Designing a minibinder for a Polaribacter TonB C-terminal domain

A surface that mixes hydrocarbon with charged and polar groups makes conflicting demands on a binder. Covering nonpolar side chains releases water and is usually favorable, but each polar group covered along the way needs a new partner. The target here, a TonB C-terminal domain-containing protein from Polaribacter, presents such a mixture on its strands and loops. All structures and effects described below are computed predictions, not measurements.

Target sequence: MKKLSIVLVISLMTVFSSFANNNDDKVKEEVNNKLRNKIENLLGDYQNILDNSEEKTSVKFLINRKGEIIVLSVNTNKQNIANYIKTKLNYKRTAIKNVKFLKAYTLPIKFVKE

Starting minibinder, 71 residues: SDFNPKDIVKFEVVEIDGEKMYRFVFKNGQELILDADRFLAVGEDILDDPEVDPKIKEKIRKALEEAKAEQ

Backbone model:
Amino acid sequence: MKKLSIVLVISLMTVFSSFANNNDDKVKEEVNNKLRNKIENLLGDYQNILDNSEEKTSVKFLINRKGEIIVLSVNTNKQNIANYIKTKLNYKRTAIKNVKFLKAYTLPIKFVKE
Amino acid sequence: SDFNPKDIVKFEVVEIDGEKMYRFVFKNGQELILDADRFLAVGEDILDDPEVDPKIKEKIRKALEEAKAEQ
């Protein structure tokens, strides 16, 4: 049918620490990686919403105690981009161990047109 | 801006474009405004957090009960 060429650059603000490794840092890194992978899969094929060769934004979200993603904001003036991200992510269950509840995560997102 | 339950200094129900919205104000002056669906999704978690000011919890509890009744 078609191949999806999705390039997604995801960065969690709480992960950019250059500290010496310990168990707490490993757990945080594992959580952040799993969140990134889950969100990548949820966003899916976004080619239809792109006007430009690329769109850079970020999403800020919480995880509730049911493990659901609650989108707080999307950093863009383009309503179609923001609505796409909100529709794909809101209320989706993550099932990720050790995630912090009611903690804001920030994920940069780069959509690239094929 | 981080969402942190201990930093909530004000909560109120507001109307925006004819729709009930749920406004949180934080110590750093930032605000978060949630629609009913998102408020319903986090409300009990906020009430269960021991760091939230009890007076603010009471306002949130009342608003959450009203939001549930309007589902």

At the outset, binder F3 and P5, in the N-terminal loop, rest on target L102, and strand residue L32 lies against target L72. The binder's first helix runs past target N64, R65, I70, V71 and Y91. Each round alters the best design so far, the incumbent, and is compared with it.

Round 1. A41E and D48E alter the first helix. A41 sits against target I70 and Y91 and hydrogen-bonds through its backbone to N64, while D48 forms a salt bridge with target R65. The pair is predicted to diminish binding greatly, and the starting design stays. The model cannot place the variant reliably. Glutamate may be too large and charged for the space alanine occupies, but the two changes cannot be separated.

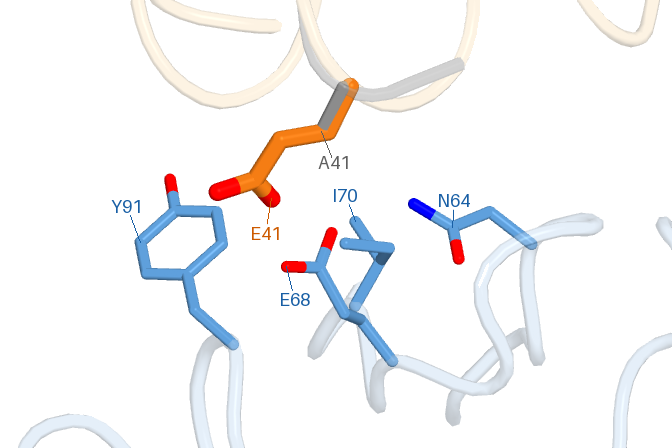
A41E, overlaid on the earlier design's pose, near target N64, E68, I70 and Y91, with the old side chain gray, the new one orange and target residues blue. Throughout, dashed lines are the polar contacts of just the one model drawn; some don't hold up in repeat predictions, and the text doesn't count them.

Round 2. P5F replaces the proline on target L102, and D37K replaces an aspartate that grazes target Y91. The result is a better predicted binder and becomes the incumbent. F5 spans target L62 and L102, while binder F3 leaves them for L72, and K37 lies against Y91. Both new side chains offer more hydrocarbon for packing, a plausible source of the gain, though neither can claim it alone.

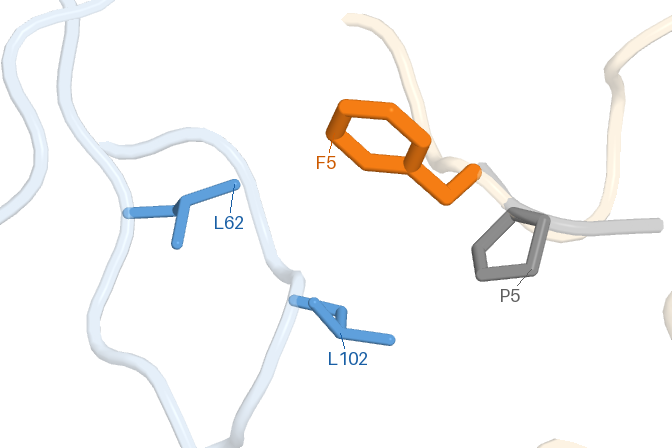
P5F beside target L62 and L102.

Round 3. K37Q and A41P replace the lysine on target Y91 and the alanine that contacts target N64 and I70. The modelled interaction gets much weaker, so both are dropped. No trustworthy pose emerges. Proline lacks an amide hydrogen and may distort the helix where it approaches the target, although the glutamine could also contribute.

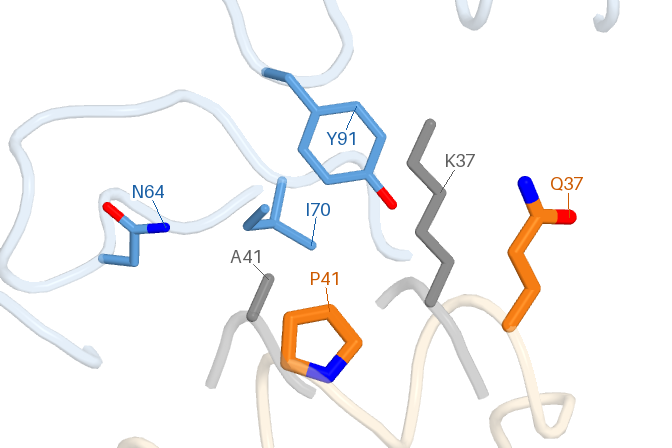
A41P and K37Q with target N64, I70 and Y91.

Round 4. L32K puts a charge on the strand residue that packs against target L72. The predicted effect is strongly negative, and leucine stays. K32 hydrogen-bonds to target S73 but gives up the L72 packing, and binder R38 loses a bond to the L72 backbone. New contacts from the binder's loop to target K103 do not compensate. An exposed polar bond is probably a poor exchange for two leucines shielding each other from water.

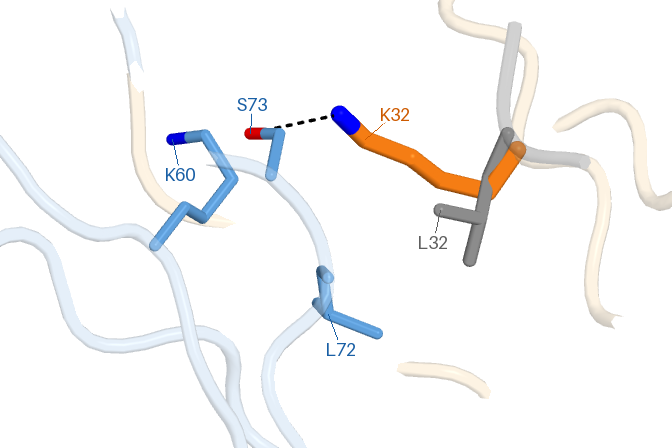
L32K with target K60, L72 and S73.

Round 5. D2S shortens a loop residue that rests on target A104 and hydrogen-bonds to T106. Predicted binding is essentially unchanged, and the incumbent keeps D2. Serine only brushes A104, and the bond from binder R38 to the target L72 backbone again disappears. These contacts seem to contribute little at this stage.

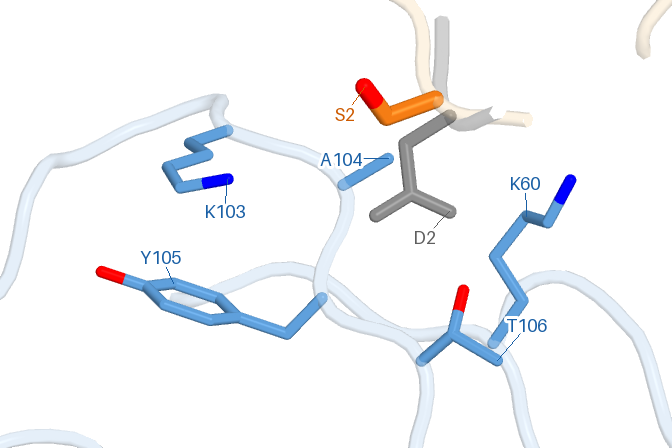
D2S with target K60, K103, A104, Y105 and T106.

Round 6. N4M replaces an asparagine that makes only glancing contact with target L102. The change is predicted to boost binding and is carried forward. M4 packs against target K103. Lysine carries its charge at the end of a hydrocarbon stem, and a long, flexible methionine is probably well suited to lying along it.

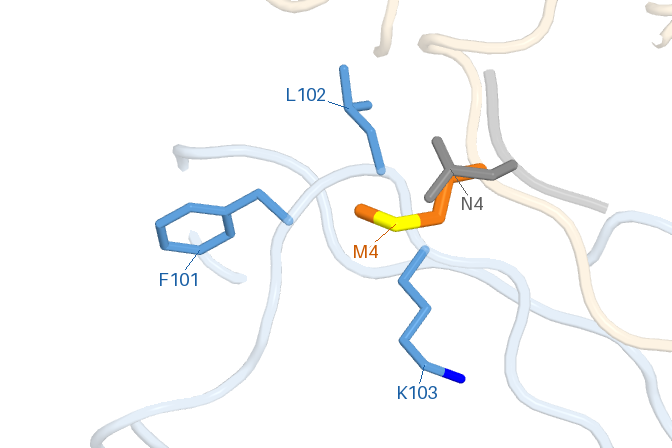
N4M with target F101, L102 and K103.

Round 7. R38N shortens a helix residue that lies on target I70 and hydrogen-bonds to the V71 backbone. This variant is less likely to bind, by the model, and is set aside. N38 keeps both contacts and adds a hydrogen bond to target Y91, so the contacts do not explain the loss. Arginine's reach or positive charge may matter.

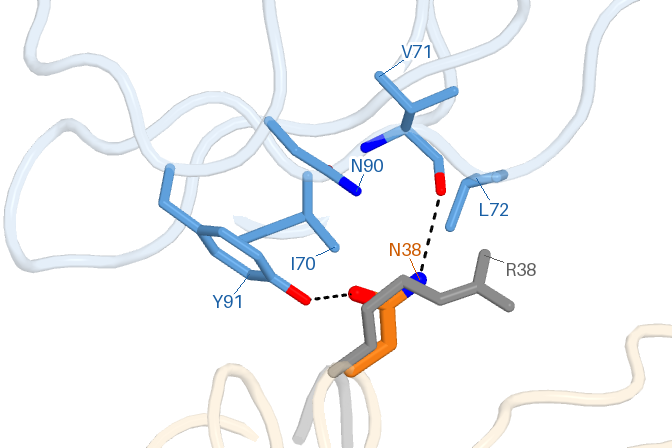
R38N with target I70, V71, L72, N90 and Y91.

Round 8. R38E reverses the charge of the same residue, which meets target I70 and the V71 backbone. The variant is a far poorer predicted binder, and arginine remains. Its position on the target is uncertain. Arginine can donate hydrogen bonds to backbone carbonyls, as can asparagine, whereas a carboxylate cannot, which may explain why glutamate fares worse than either.

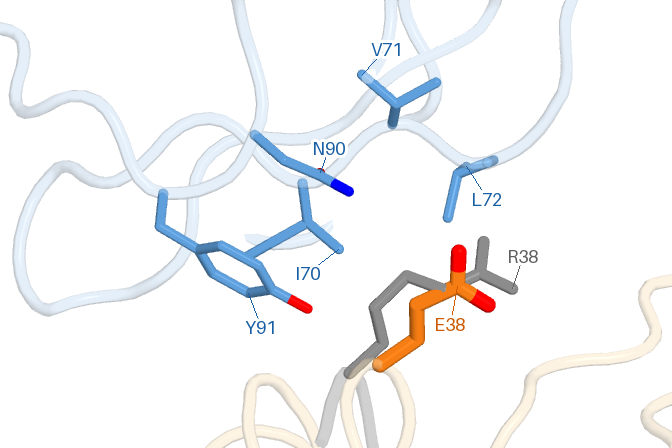
R38E with target I70, V71, L72, N90 and Y91.

Round 9. L34F and I46Y enlarge two residues that hardly reach the target, near its L72 and L102 respectively. The modelled interaction gets weaker, and neither is kept. Both rings pack on those leucines, and binder F5 and K6 gain contacts too, while D2 loses its bond to target T106. The extra packing leaves the decline unexplained, though added bulk might disturb the fit.

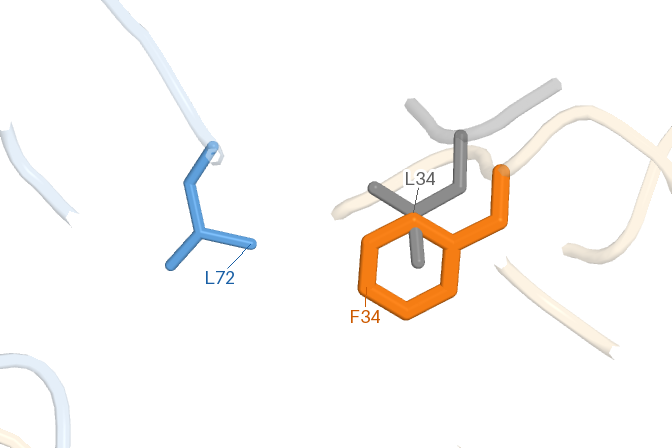
L34F beside target L72.

Round 10. I46D makes the isoleucine at the fringe of target L102 acidic. The change is predicted to diminish binding sharply and is discarded. D46 contacts L102 and forms a salt bridge with target R65, but neighboring binder D45 loses its bond to the R65 backbone and its packing on L102. D2 also lets go of target T106. The new ion pair probably cannot repay this disruption and the cost of placing a charge against leucine.

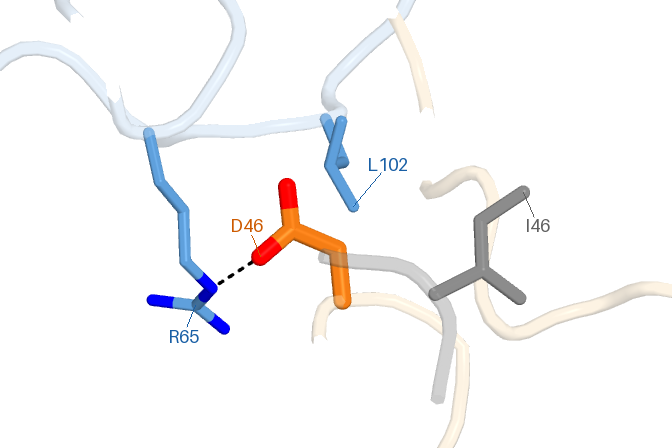
I46D with target R65 and L102.

Round 11. F5L trims the residue that covers target L62 and L102 and now shares a backbone hydrogen bond with L102. The predicted effect is positive, making this the new incumbent. L5 preserves those contacts and adds target A104, while binder D2 trades a bond to T106 for packing on K103. The smaller, branched side chain may let the loop settle more snugly along the target strand.

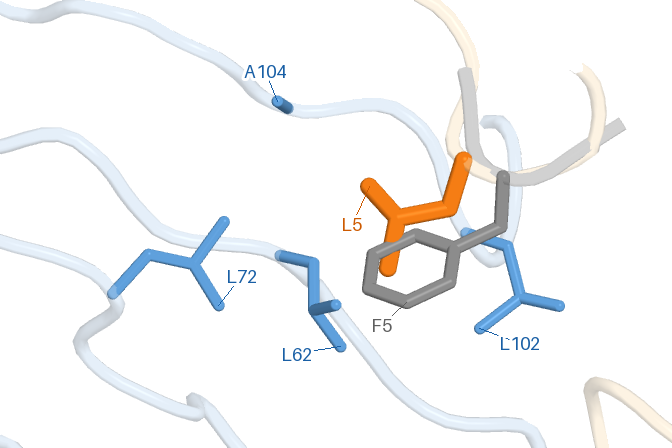
F5L with target L62, L72, L102 and A104.

Round 12. R38N is paired with K57A. R38 now packs on target I70 and hydrogen-bonds to the V71 and L72 backbones and, through its own backbone, to Y91. K57, in the second helix, has no lasting target contact. The pair gives a poorer predicted binder, and the incumbent stands. N38 holds I70, V71 and Y91 but misses L72, and A57 stays clear of the target. Round 7 suggests that losing arginine is enough to account for the result.

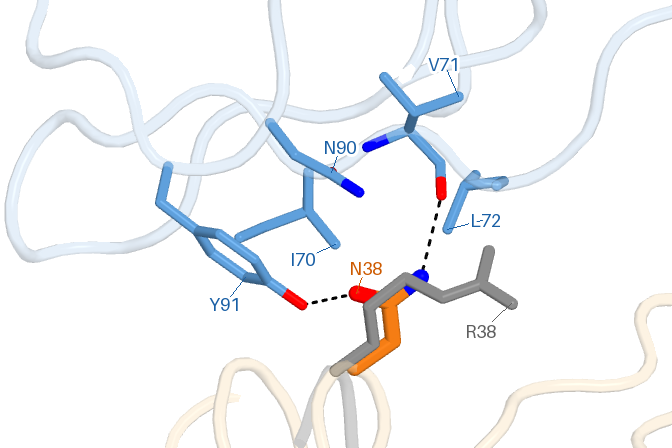
R38N with target I70, V71, L72, N90 and Y91.

Round 13. M4D replaces the methionine lying along target K103. By the model, the design is now less likely to bind, so methionine is retained. D4 merely skims target L102 and forms no salt bridge with K103. Like the original asparagine, it seems too short and polar to cover the lysine's stem.

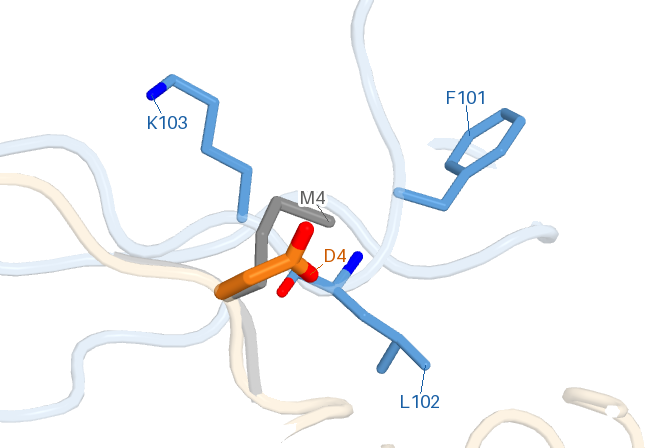
M4D with target F101, L102 and K103.

Round 14. S1T alters the terminal serine, loosely in touch with target K60, A104 and T106, and M4I replaces the methionine on target K103. Together they have a large negative predicted effect and are rejected. T1 only grazes K60, and I4 only L102. Binder D2 loses its K103 packing and T106 backbone bond, and L5 leaves A104. Either new side chain, branched close to the backbone, could be unseating the loop.

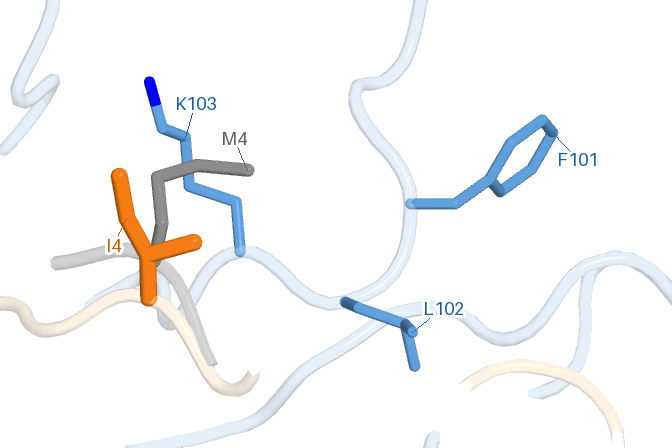
M4I with target F101, L102 and K103.

Round 15. D2N neutralizes an aspartate that now forms a salt bridge with target K103 and bonds to the T106 backbone. L5F returns a ring to the position covering target L62, L102 and A104. The modelled interaction weakens, and the incumbent is unchanged. N2 bonds to A104 and T106 without engaging K103, and F5 loses A104. Undoing round 11 could explain the decline, so the value of the salt bridge remains uncertain.

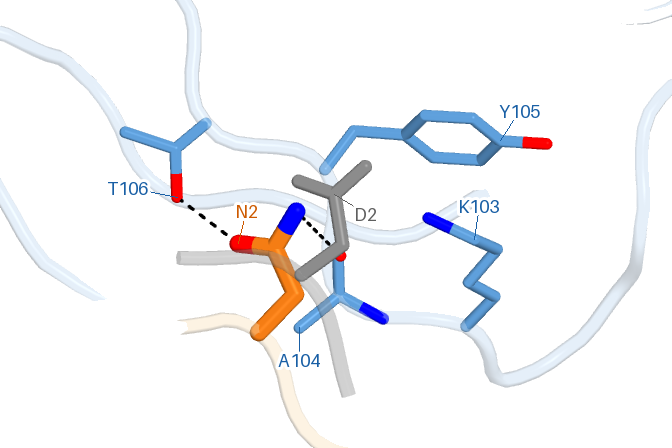
D2N with target K103, A104, Y105 and T106.

Round 16. M4D and R38N together replace the residue on target K103 and the one contacting target I70, V71, L72 and Y91. The combination is a much poorer predicted binder and is not adopted. D4 scarcely reaches K103, N38 misses L72, and binder D2 and L5 lose contacts, while binder D49 gains a salt bridge with target R65. Each change is unfavorable alone, and loosening loop and helix together probably compounds the cost.

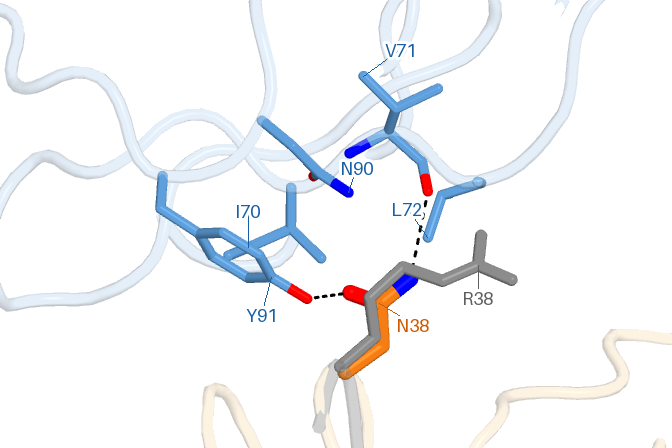
R38N with target I70, V71, L72, N90 and Y91.

The best design is the incumbent from round 11, which differs from the start by N4M, P5L and D37K. It is a far better predicted binder than the starting design, and its modelled interface is confident.

Final sequence: SDFMLKDIVKFEVVEIDGEKMYRFVFKNGQELILDAKRFLAVGEDILDDPEVDPKIKEKIRKALEEAKAEQ

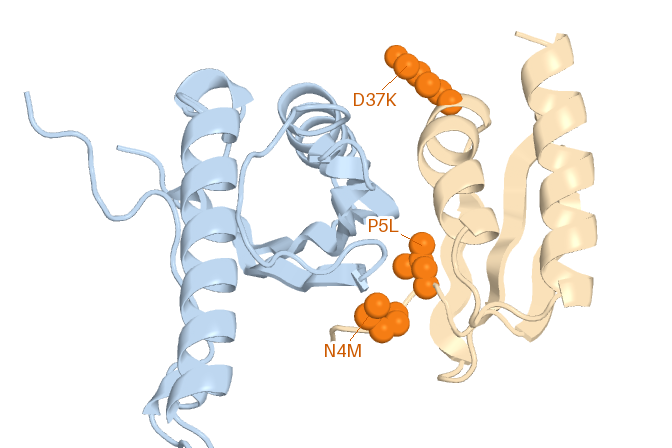
The final complex, with the target pale blue, the binder pale orange and side chains that differ from the start as orange spheres.

The predictions favor a binder that holds this target with both loop and helix. In the loop, F3 and L5 make backbone hydrogen bonds with target A104 and L102. Position 5 needs a nonpolar side chain over target L62, L102 and A104, with leucine preferred to phenylalanine, and position 4 does best with a long, flexible methionine along target K103. Position 2 tolerates serine, at least in an earlier design. On the binder's strand, leucine at 32 should keep target L72 covered.

In the helix, the predictions favor arginine at 38, lying on target I70 and donating hydrogen bonds to the adjacent backbone. V42 and I46 supply nonpolar contact, and D45 engages target R65. Lysine at 37, against target Y91, and a small alanine at 41 belong to the best design, although neither is tested alone. The choices to avoid are lysine at 32, acids at 4, 38 or 46, and asparagine at 38. On evidence from paired changes only, glutamate or proline at 41 and aromatic rings at 34 and 46 are also suspect. At this site, a new hydrogen bond or salt bridge is not predicted to make up for lost packing.